Substitutions in a nanobody against a LytTR family regulator

Target, from a LytTR family transcriptional regulator of Winogradskyella sp.: MINNSLTNLESNLNPFNFLRTNRTFIVNKQAISKISTYKNPRLKLILNTKLAKDIIVSREKVNTFKNWLDK

Starting nanobody: DVQLQESGGGLVQAGGSLRLSCAASGSVDKFLMMGWWRQAPGKEREFVARILGRRNTALADSVKGRFTISIDSAENTLALQMNRLKPEDTAVYYCFAFDTTEYWGQGTQVTVSS

Modelled complex:
Amino acid sequence: MINNSLTNLESNLNPFNFLRTNRTFIVNKQAISKISTYKNPRLKLILNTKLAKDIIVSREKVNTFKNWLDK
Amino acid sequence: DVQLQESGGGLVQAGGSLRLSCAASGSVDKFLMMGWWRQAPGKEREFVARILGRRNTALADSVKGRFTISIDSAENTLALQMNRLKPEDTAVYYCFAFDTTEYWGQGTQVTVSS
């Protein structure tokens, strides 16, 4: 279920640099320091920012995420 | 399975340069991510630089402006150009790659003397 305020934030961000990875988080591509597997097929992102911990890419978003990395 | 092999480490004076290379047994074009991490004695392994796909790069703040990361598809290697080296850059440098599995190299020692 999508949070309305996060949906508004998502629509105002540059999609080249930002992607919604689950119901809770939008991730800046530049902040990603490492990608690993989190309970296949989900992915875990380690960020280089002090404000966020590990971010999960939900099953529904994995293919979108992979395609987004190629942009 | 993919194997990663680092080379190019060594001893260098502060202010000097080194270029690290990481040879992959599989195609570098297939990875979602490649990068460099480093570990100094008594410290945790820390992020240095990474490349997403073939062109989106990011570096740790401590190395921005001094280090450059790149992929050479023709040589099938990942490179780290390290300029204006400082003693604080002394560490074992590890190549990292991810497709559906994490791959790590065995590491190469970089020692920067003052």
């Amino acid at each position: 279920m999508i949070n309305n305020s996060l949906t508004n934030l998502e629509s105002n961000l540059n999609p080249f640099n930002f992607l919604r990875t689950n119901r809770t988080f939008i991730v800046n591509k530049q902040a990603i320091s490492k990608i690993s597997t989190y309970k296949n097929p989900r992915l875990k992102l380690i960020l280089n920012t002090k404000l966020a911990k590990d971010i999960i890419v939900s099953r529904e978003k994995v293919n979108t995420f992979k395609n987004w990395l190629d942009k | 399975d993919v194997q990663l092999q680092e080379s190019g480490g060594g001893l260098v004076q502060a202010g000097g340069s080194l270029r690290l290379s990481c040879a992959a047994s599989g195609s570098v074009d297939k990875f979602l991510m490649m990068g460099w991490w480093r570990q100094a004695p008594g410290k945790e392994r820390e992020f240095v630089a990474r490349i997403l796909g073939r062109r989106n790069t990011a570096l740790a703040d401590s190395v921005k402006g001094r280090f450059t990361i790149s992929i050479d598809s023709a040589e099938n290697t990942l490179a780290l150009q390290m300029n204006r080296l400082k003693p604080e850059d002394t560490a074992v440098y590890y190549c990292f790659a991810f497709d559906t599995t994490e791959y790590w190299g065995q590491g190469t020692q970089v020692t920067v003397s003052s």

The nanobody, or binder, sits against a target strand running from Ser33 to Thr37 and nearby helical residues, including Lys29 and Leu69. All structures and binding outcomes here are computed rather than measured. Numbering is sequential along each chain, not by an antibody scheme, and every substitution is in the binder.

Q: Binder Thr57, in CDR2, only grazes target Gln30. Is the Thr57Val design a better binder than the start?

A: No, they are predicted to be on par. Valine remains just as peripheral, so the hydroxyl seems unimportant. Only improvements are carried forward, and threonine stays.

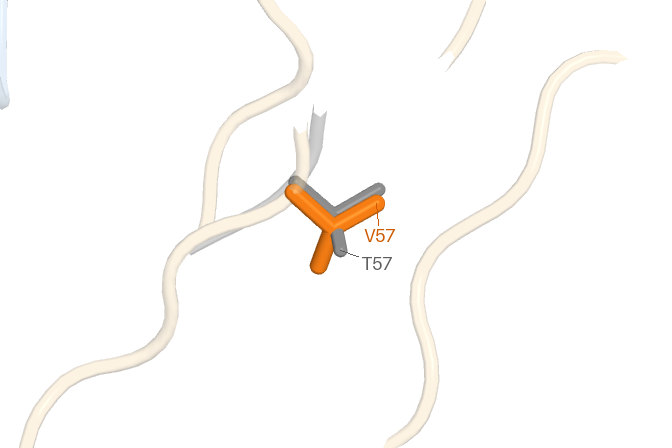
Thr57Val, with the old side chain gray and the new one orange; target residues, blue in other close-ups, are too distant to draw. Only one of the repeated predictions is pictured each time, with dashes for its possible hydrogen bonds; only those that persist from model to model count as bonds in the text.

Q: Binder Phe98, in CDR3, rests against target Ile35, Ser36 and Leu43. How does Phe98Tyr fare?

A: It fares about equally in the prediction. Tyrosine gains hydrogen bonds to target Thr37 but loses Leu43, perhaps an even trade.

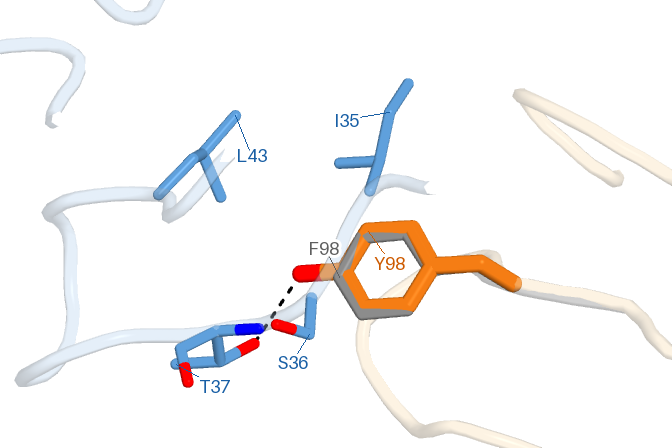
Phe98Tyr with target Ile35, Ser36, Thr37 and Leu43.

Q: Binder Glu102, in CDR3, forms a salt bridge with target Lys34 and touches Ser36. What is the outcome of Glu102Ile?

A: A large reduction in predicted binding, with no reliable placement of the binder. Isoleucine cannot pair with the lysine's charge, which is the likely cause.

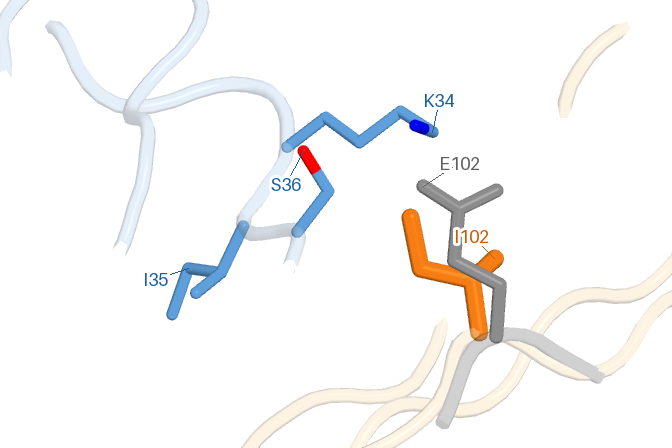
Glu102Ile laid onto the earlier design's pose, with target Lys34, Ile35 and Ser36.

Q: Binder Met33, in CDR1, lies along target Ser33, Lys34 and Ile35. Should we expect Met33Glu to improve binding?

A: No, expect no meaningful change. Glutamate loses target Ser33 but still lies against Lys34 and Ile35, and hydrogen bonds to their backbone may compensate.

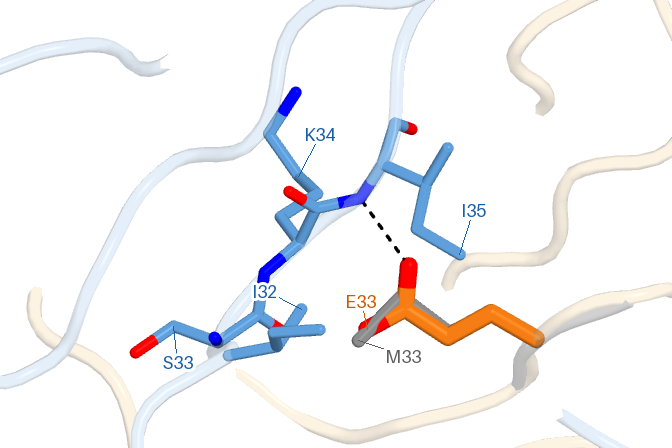
Met33Glu with target Ile32 through Ile35.

Q: Does binding survive Met33Tyr intact, at that same position along the target strand?

A: No, it is predicted to weaken, and the binder's placement becomes uncertain. A rigid ring may be too bulky where flexible methionine and glutamate fit.

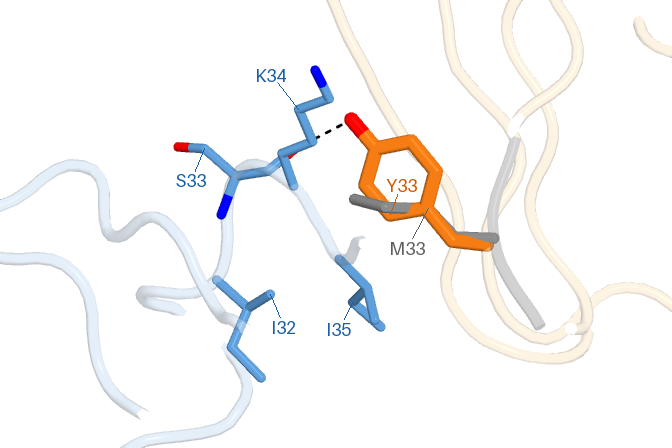
Met33Tyr with target Ile32 through Ile35.

Q: Binder Arg50, in CDR2, hydrogen-bonds to the target backbone at Lys29 and Ile32 and touches Ser33. Is Arg50Gln better than the best design so far?

A: No, it is predicted to be far poorer, with no dependable bound arrangement. Glutamine is neutral and probably too short to reach the same backbone oxygens.

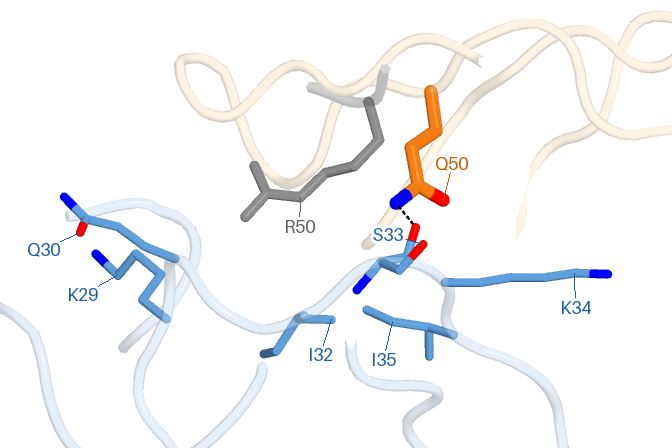
Arg50Gln with target Lys29, Gln30, Ile32 and Ser33.

Q: How does Arg50Gly fare, replacing the same backbone-binding arginine?

A: It fares far worse in the prediction, again without a trustworthy placement. Since neither glutamine nor glycine serves, arginine's reach and hydrogen bonds appear important.

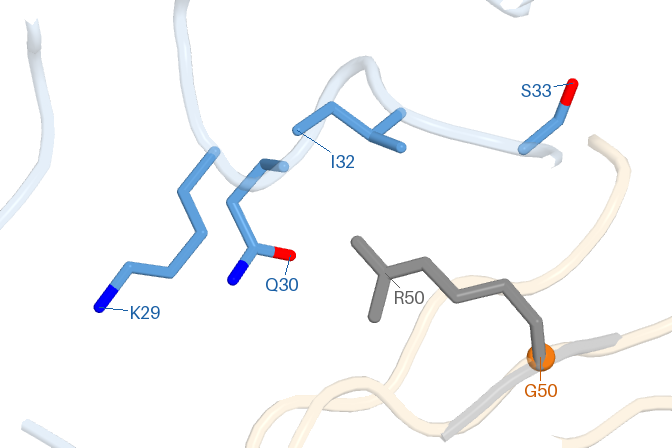
Arg50Gly laid onto the earlier design's pose, with target Lys29, Gln30, Ile32 and Ser33.

Q: Binder Leu52, in CDR2, nestles against target Lys29 and Leu69. What is the outcome of Leu52Ile?

A: No meaningful shift is predicted. The similarly hydrophobic isoleucine keeps both partners, although some packing elsewhere is lost.

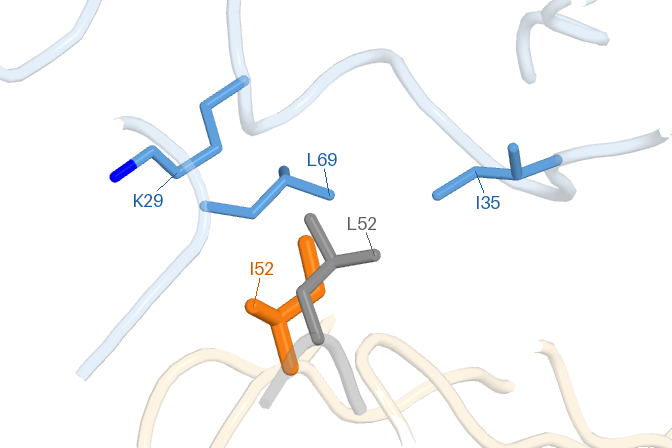
Leu52Ile with target Lys29, Ile35 and Leu69.

Q: Binder Gly53, in CDR2, makes no consistent contact with the target. If we introduce Gly53Ile, should binding improve?

A: Yes, improvement is expected, and this becomes the best design so far. Isoleucine meets target Asp70, while binder Arg54 now forms a salt bridge with that aspartate and touches target Lys71. The gain probably comes from extending the interface toward the target's C-terminal end.

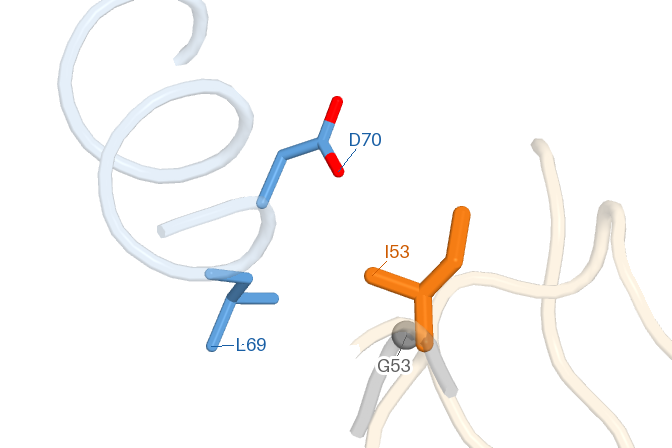
Gly53Ile with target Leu69 and Asp70.

Q: Binder Arg54, in CDR2, now pairs with target Asp70 and touches Lys71. Does binding survive Arg54Lys intact?

A: Yes, predicted binding is about the same. Lysine touches both residues without the salt bridge, suggesting that the bridge adds little.

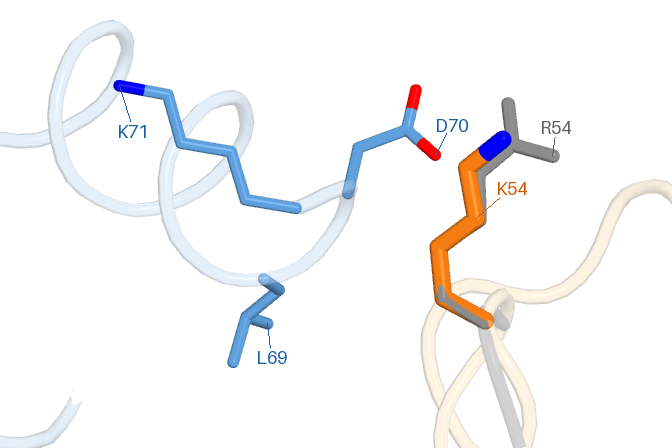
Arg54Lys with target Leu69, Asp70 and Lys71.

Q: Binder Phe98 still covers target Ile35, Ser36 and Leu43. Is Phe98Leu a better binder than the best design so far?

A: No, they are computed to be on par. Leucine keeps only target Ile35, but new contacts elsewhere, including a hydrogen bond from binder Glu102 to the backbone of target Thr37, may compensate.

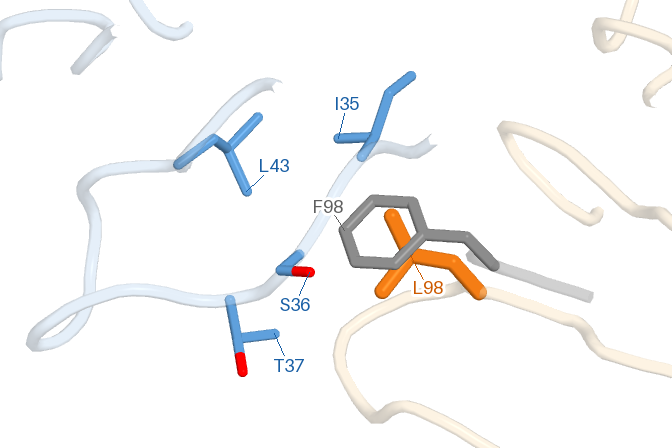
Phe98Leu with target Ile35, Ser36, Thr37 and Leu43.

Q: Binder Asn56, in CDR2, hydrogen-bonds to target Gln30. How does Asn56Trp fare?

A: It is predicted to fare far worse. Tryptophan reaches target Phe16 and Lys29 and the backbone of Leu69 and Lys71, but the Gln30 bond disappears and binder Leu52 loses both its partners. The large ring seems to disrupt packing worth more than its new contacts.

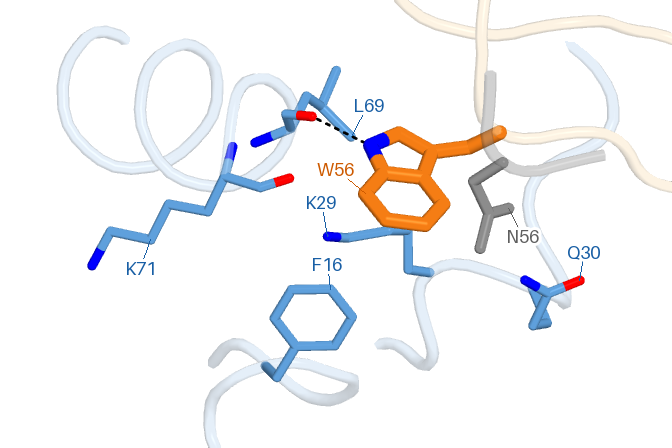
Asn56Trp with target Phe16, Lys29, Gln30, Leu69 and Lys71.

Q: Binder Glu102 still pairs with target Lys34 and touches Ser36. What is the outcome of Glu102Leu?

A: A large predicted reduction, leaving the bound structure uncertain. As with isoleucine, a hydrophobic side chain apparently cannot replace the salt bridge.

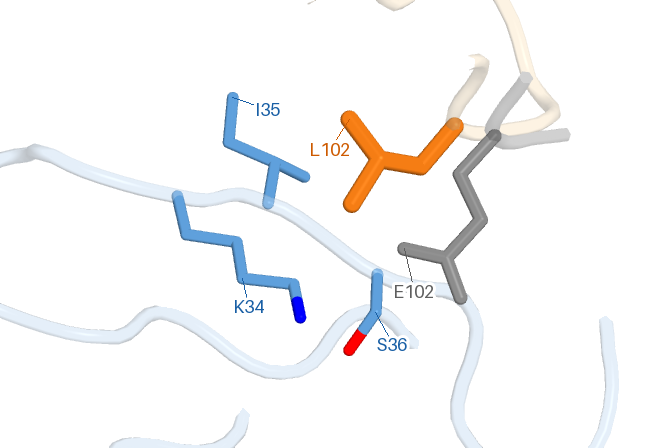
Glu102Leu with target Lys34, Ile35 and Ser36.

Q: Binder Arg54 retains its salt bridge to target Asp70 and its contact with Lys71. Should we expect Arg54Ser to improve binding?

A: Yes, improvement is expected, and it joins Gly53Ile in the best design so far. Serine still touches target Asp70 and hydrogen-bonds to the backbone of Leu69, which binder Ile53 now also contacts. A small polar residue may let the loop settle closer than arginine or lysine does.

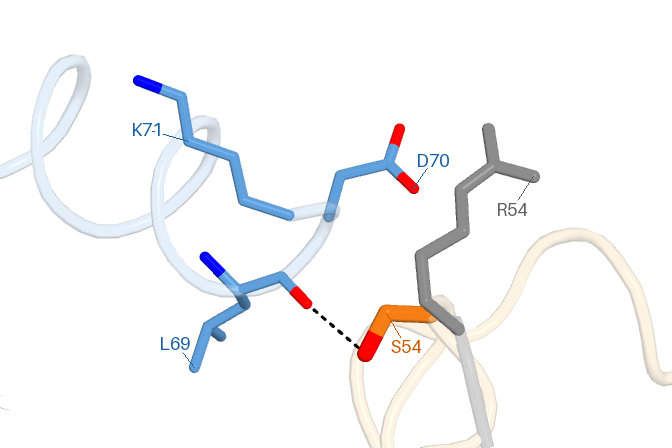
Arg54Ser with target Leu69, Asp70 and Lys71.

Q: Binder Met33 still spans target Ser33, Lys34 and Ile35. Does binding survive Met33Asp intact?

A: No, modelled binding weakens. Aspartate touches only target Ile35, bonding to its backbone. Since glutamate is tolerated in the starting design, short reach is a likelier cause than charge alone.

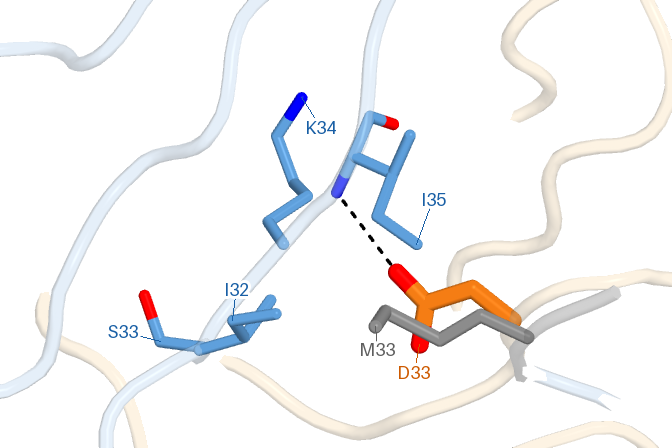
Met33Asp with target Ile32 through Ile35.

Q: Binder Leu32, in CDR1, leans on target Lys66. Is Leu32Gly better than the best design so far?

A: No, it is predicted to be poorer. Glycine loses target Lys66 and only brushes Leu69. Lost packing, and perhaps a looser loop, could explain this.

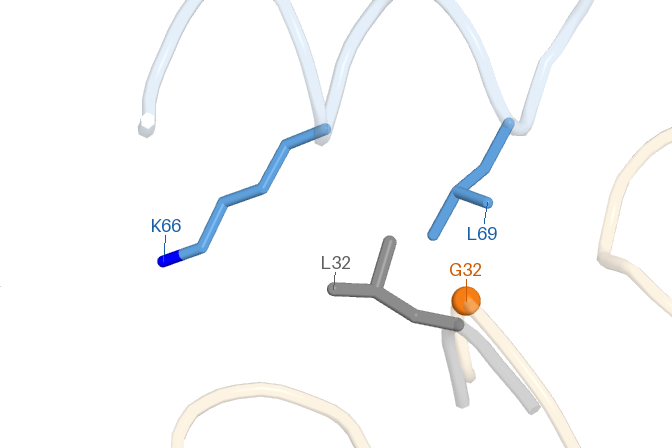
Leu32Gly with target Lys66 and Leu69.

Q: Binder Phe98 contacts target Ile35, Ser36 and Leu43. How does Phe98Tyr fare with both CDR2 substitutions in place?

A: It again fares about equally in the prediction, exchanging target Leu43 for a hydrogen bond to Thr37.

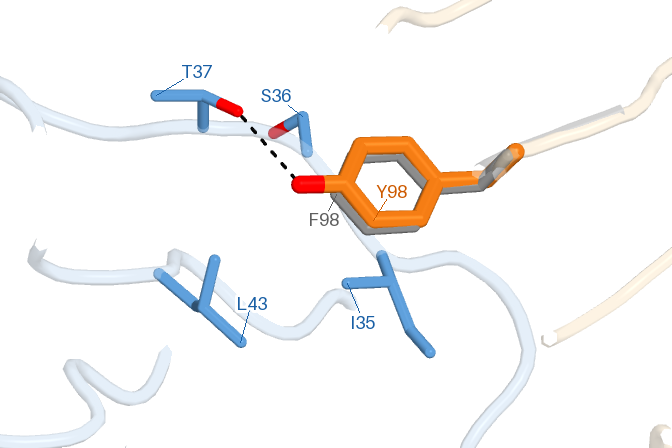
Phe98Tyr with target Ile35, Ser36, Thr37 and Leu43.

Q: What is the outcome of Phe98Val, against that same target patch?

A: A reduction in predicted binding. Like leucine, valine keeps only target Ile35, but here binder Thr100 also loses its backbone hydrogen bond to target Thr37. A shorter, beta-branched residue may support CDR3 less well.

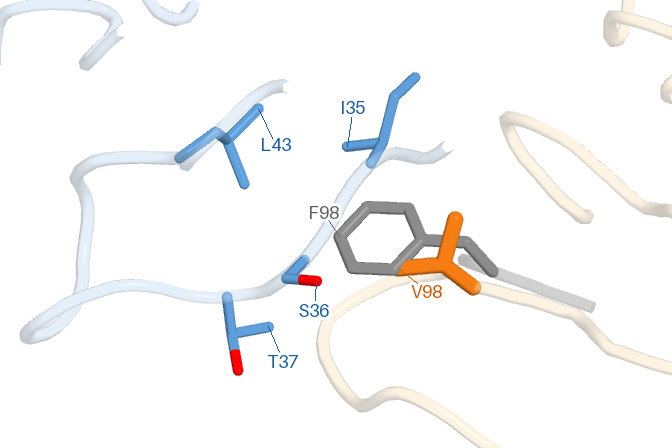
Phe98Val with target Ile35, Ser36, Thr37 and Leu43.

Q: Binder Met33 lies against target Ser33, Lys34 and Ile35. If we introduce Met33Leu, should binding improve?

A: No, expect no meaningful change. Like glutamate, leucine keeps target Lys34 and Ile35, which seems sufficient.

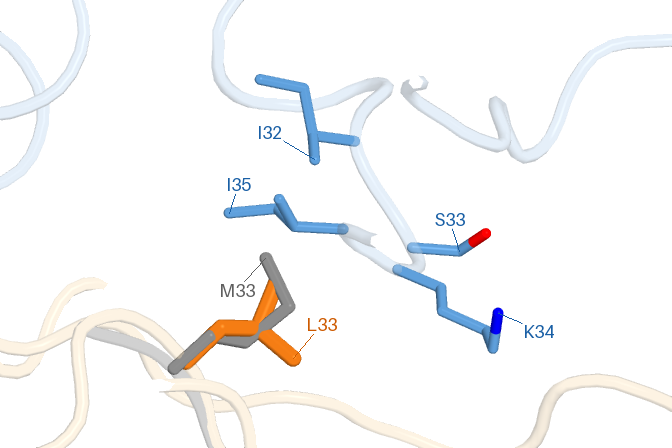
Met33Leu with target Ile32 through Ile35.

The best design overall carries Gly53Ile and Arg54Ser. It is predicted to bind far better than the start, and its interface is modelled with confidence.

Final nanobody: DVQLQESGGGLVQAGGSLRLSCAASGSVDKFLMMGWWRQAPGKEREFVARILISRNTALADSVKGRFTISIDSAENTLALQMNRLKPEDTAVYYCFAFDTTEYWGQGTQVTVSS

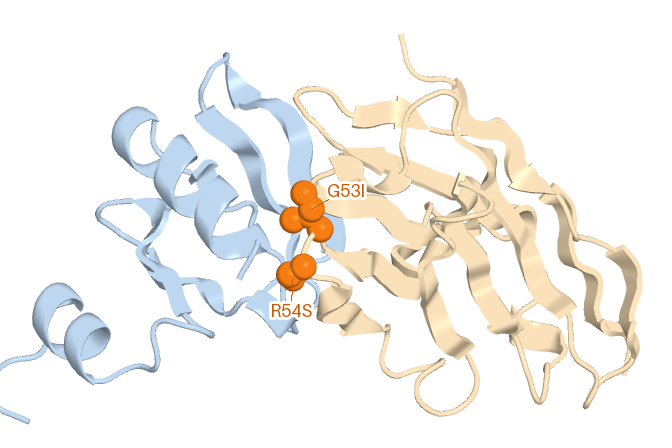
The final complex, with the target pale blue, the binder pale orange and the changed side chains as orange spheres.

The predictions favor a binder that keeps Arg50 against the target backbone and Glu102 paired with target Lys34. Binder Trp37, Phe96 and Trp104 also surround that lysine, though their contributions are untested. In CDR2, they favor leucine or isoleucine at 52, isoleucine at 53 and a small polar serine at 54 against target Leu69 and Asp70, with binder Asn56 bonded to target Gln30.

Along the target strand, binder position 33 suits methionine, leucine or glutamate, which reach both target Lys34 and Ile35, while position 98 suits an aromatic ring or leucine. The predictions argue against hydrophobic replacements at 102, shorter residues at 50, tryptophan at 56, tyrosine or aspartate at 33, valine at 98, and giving up the leucine at 32 for glycine.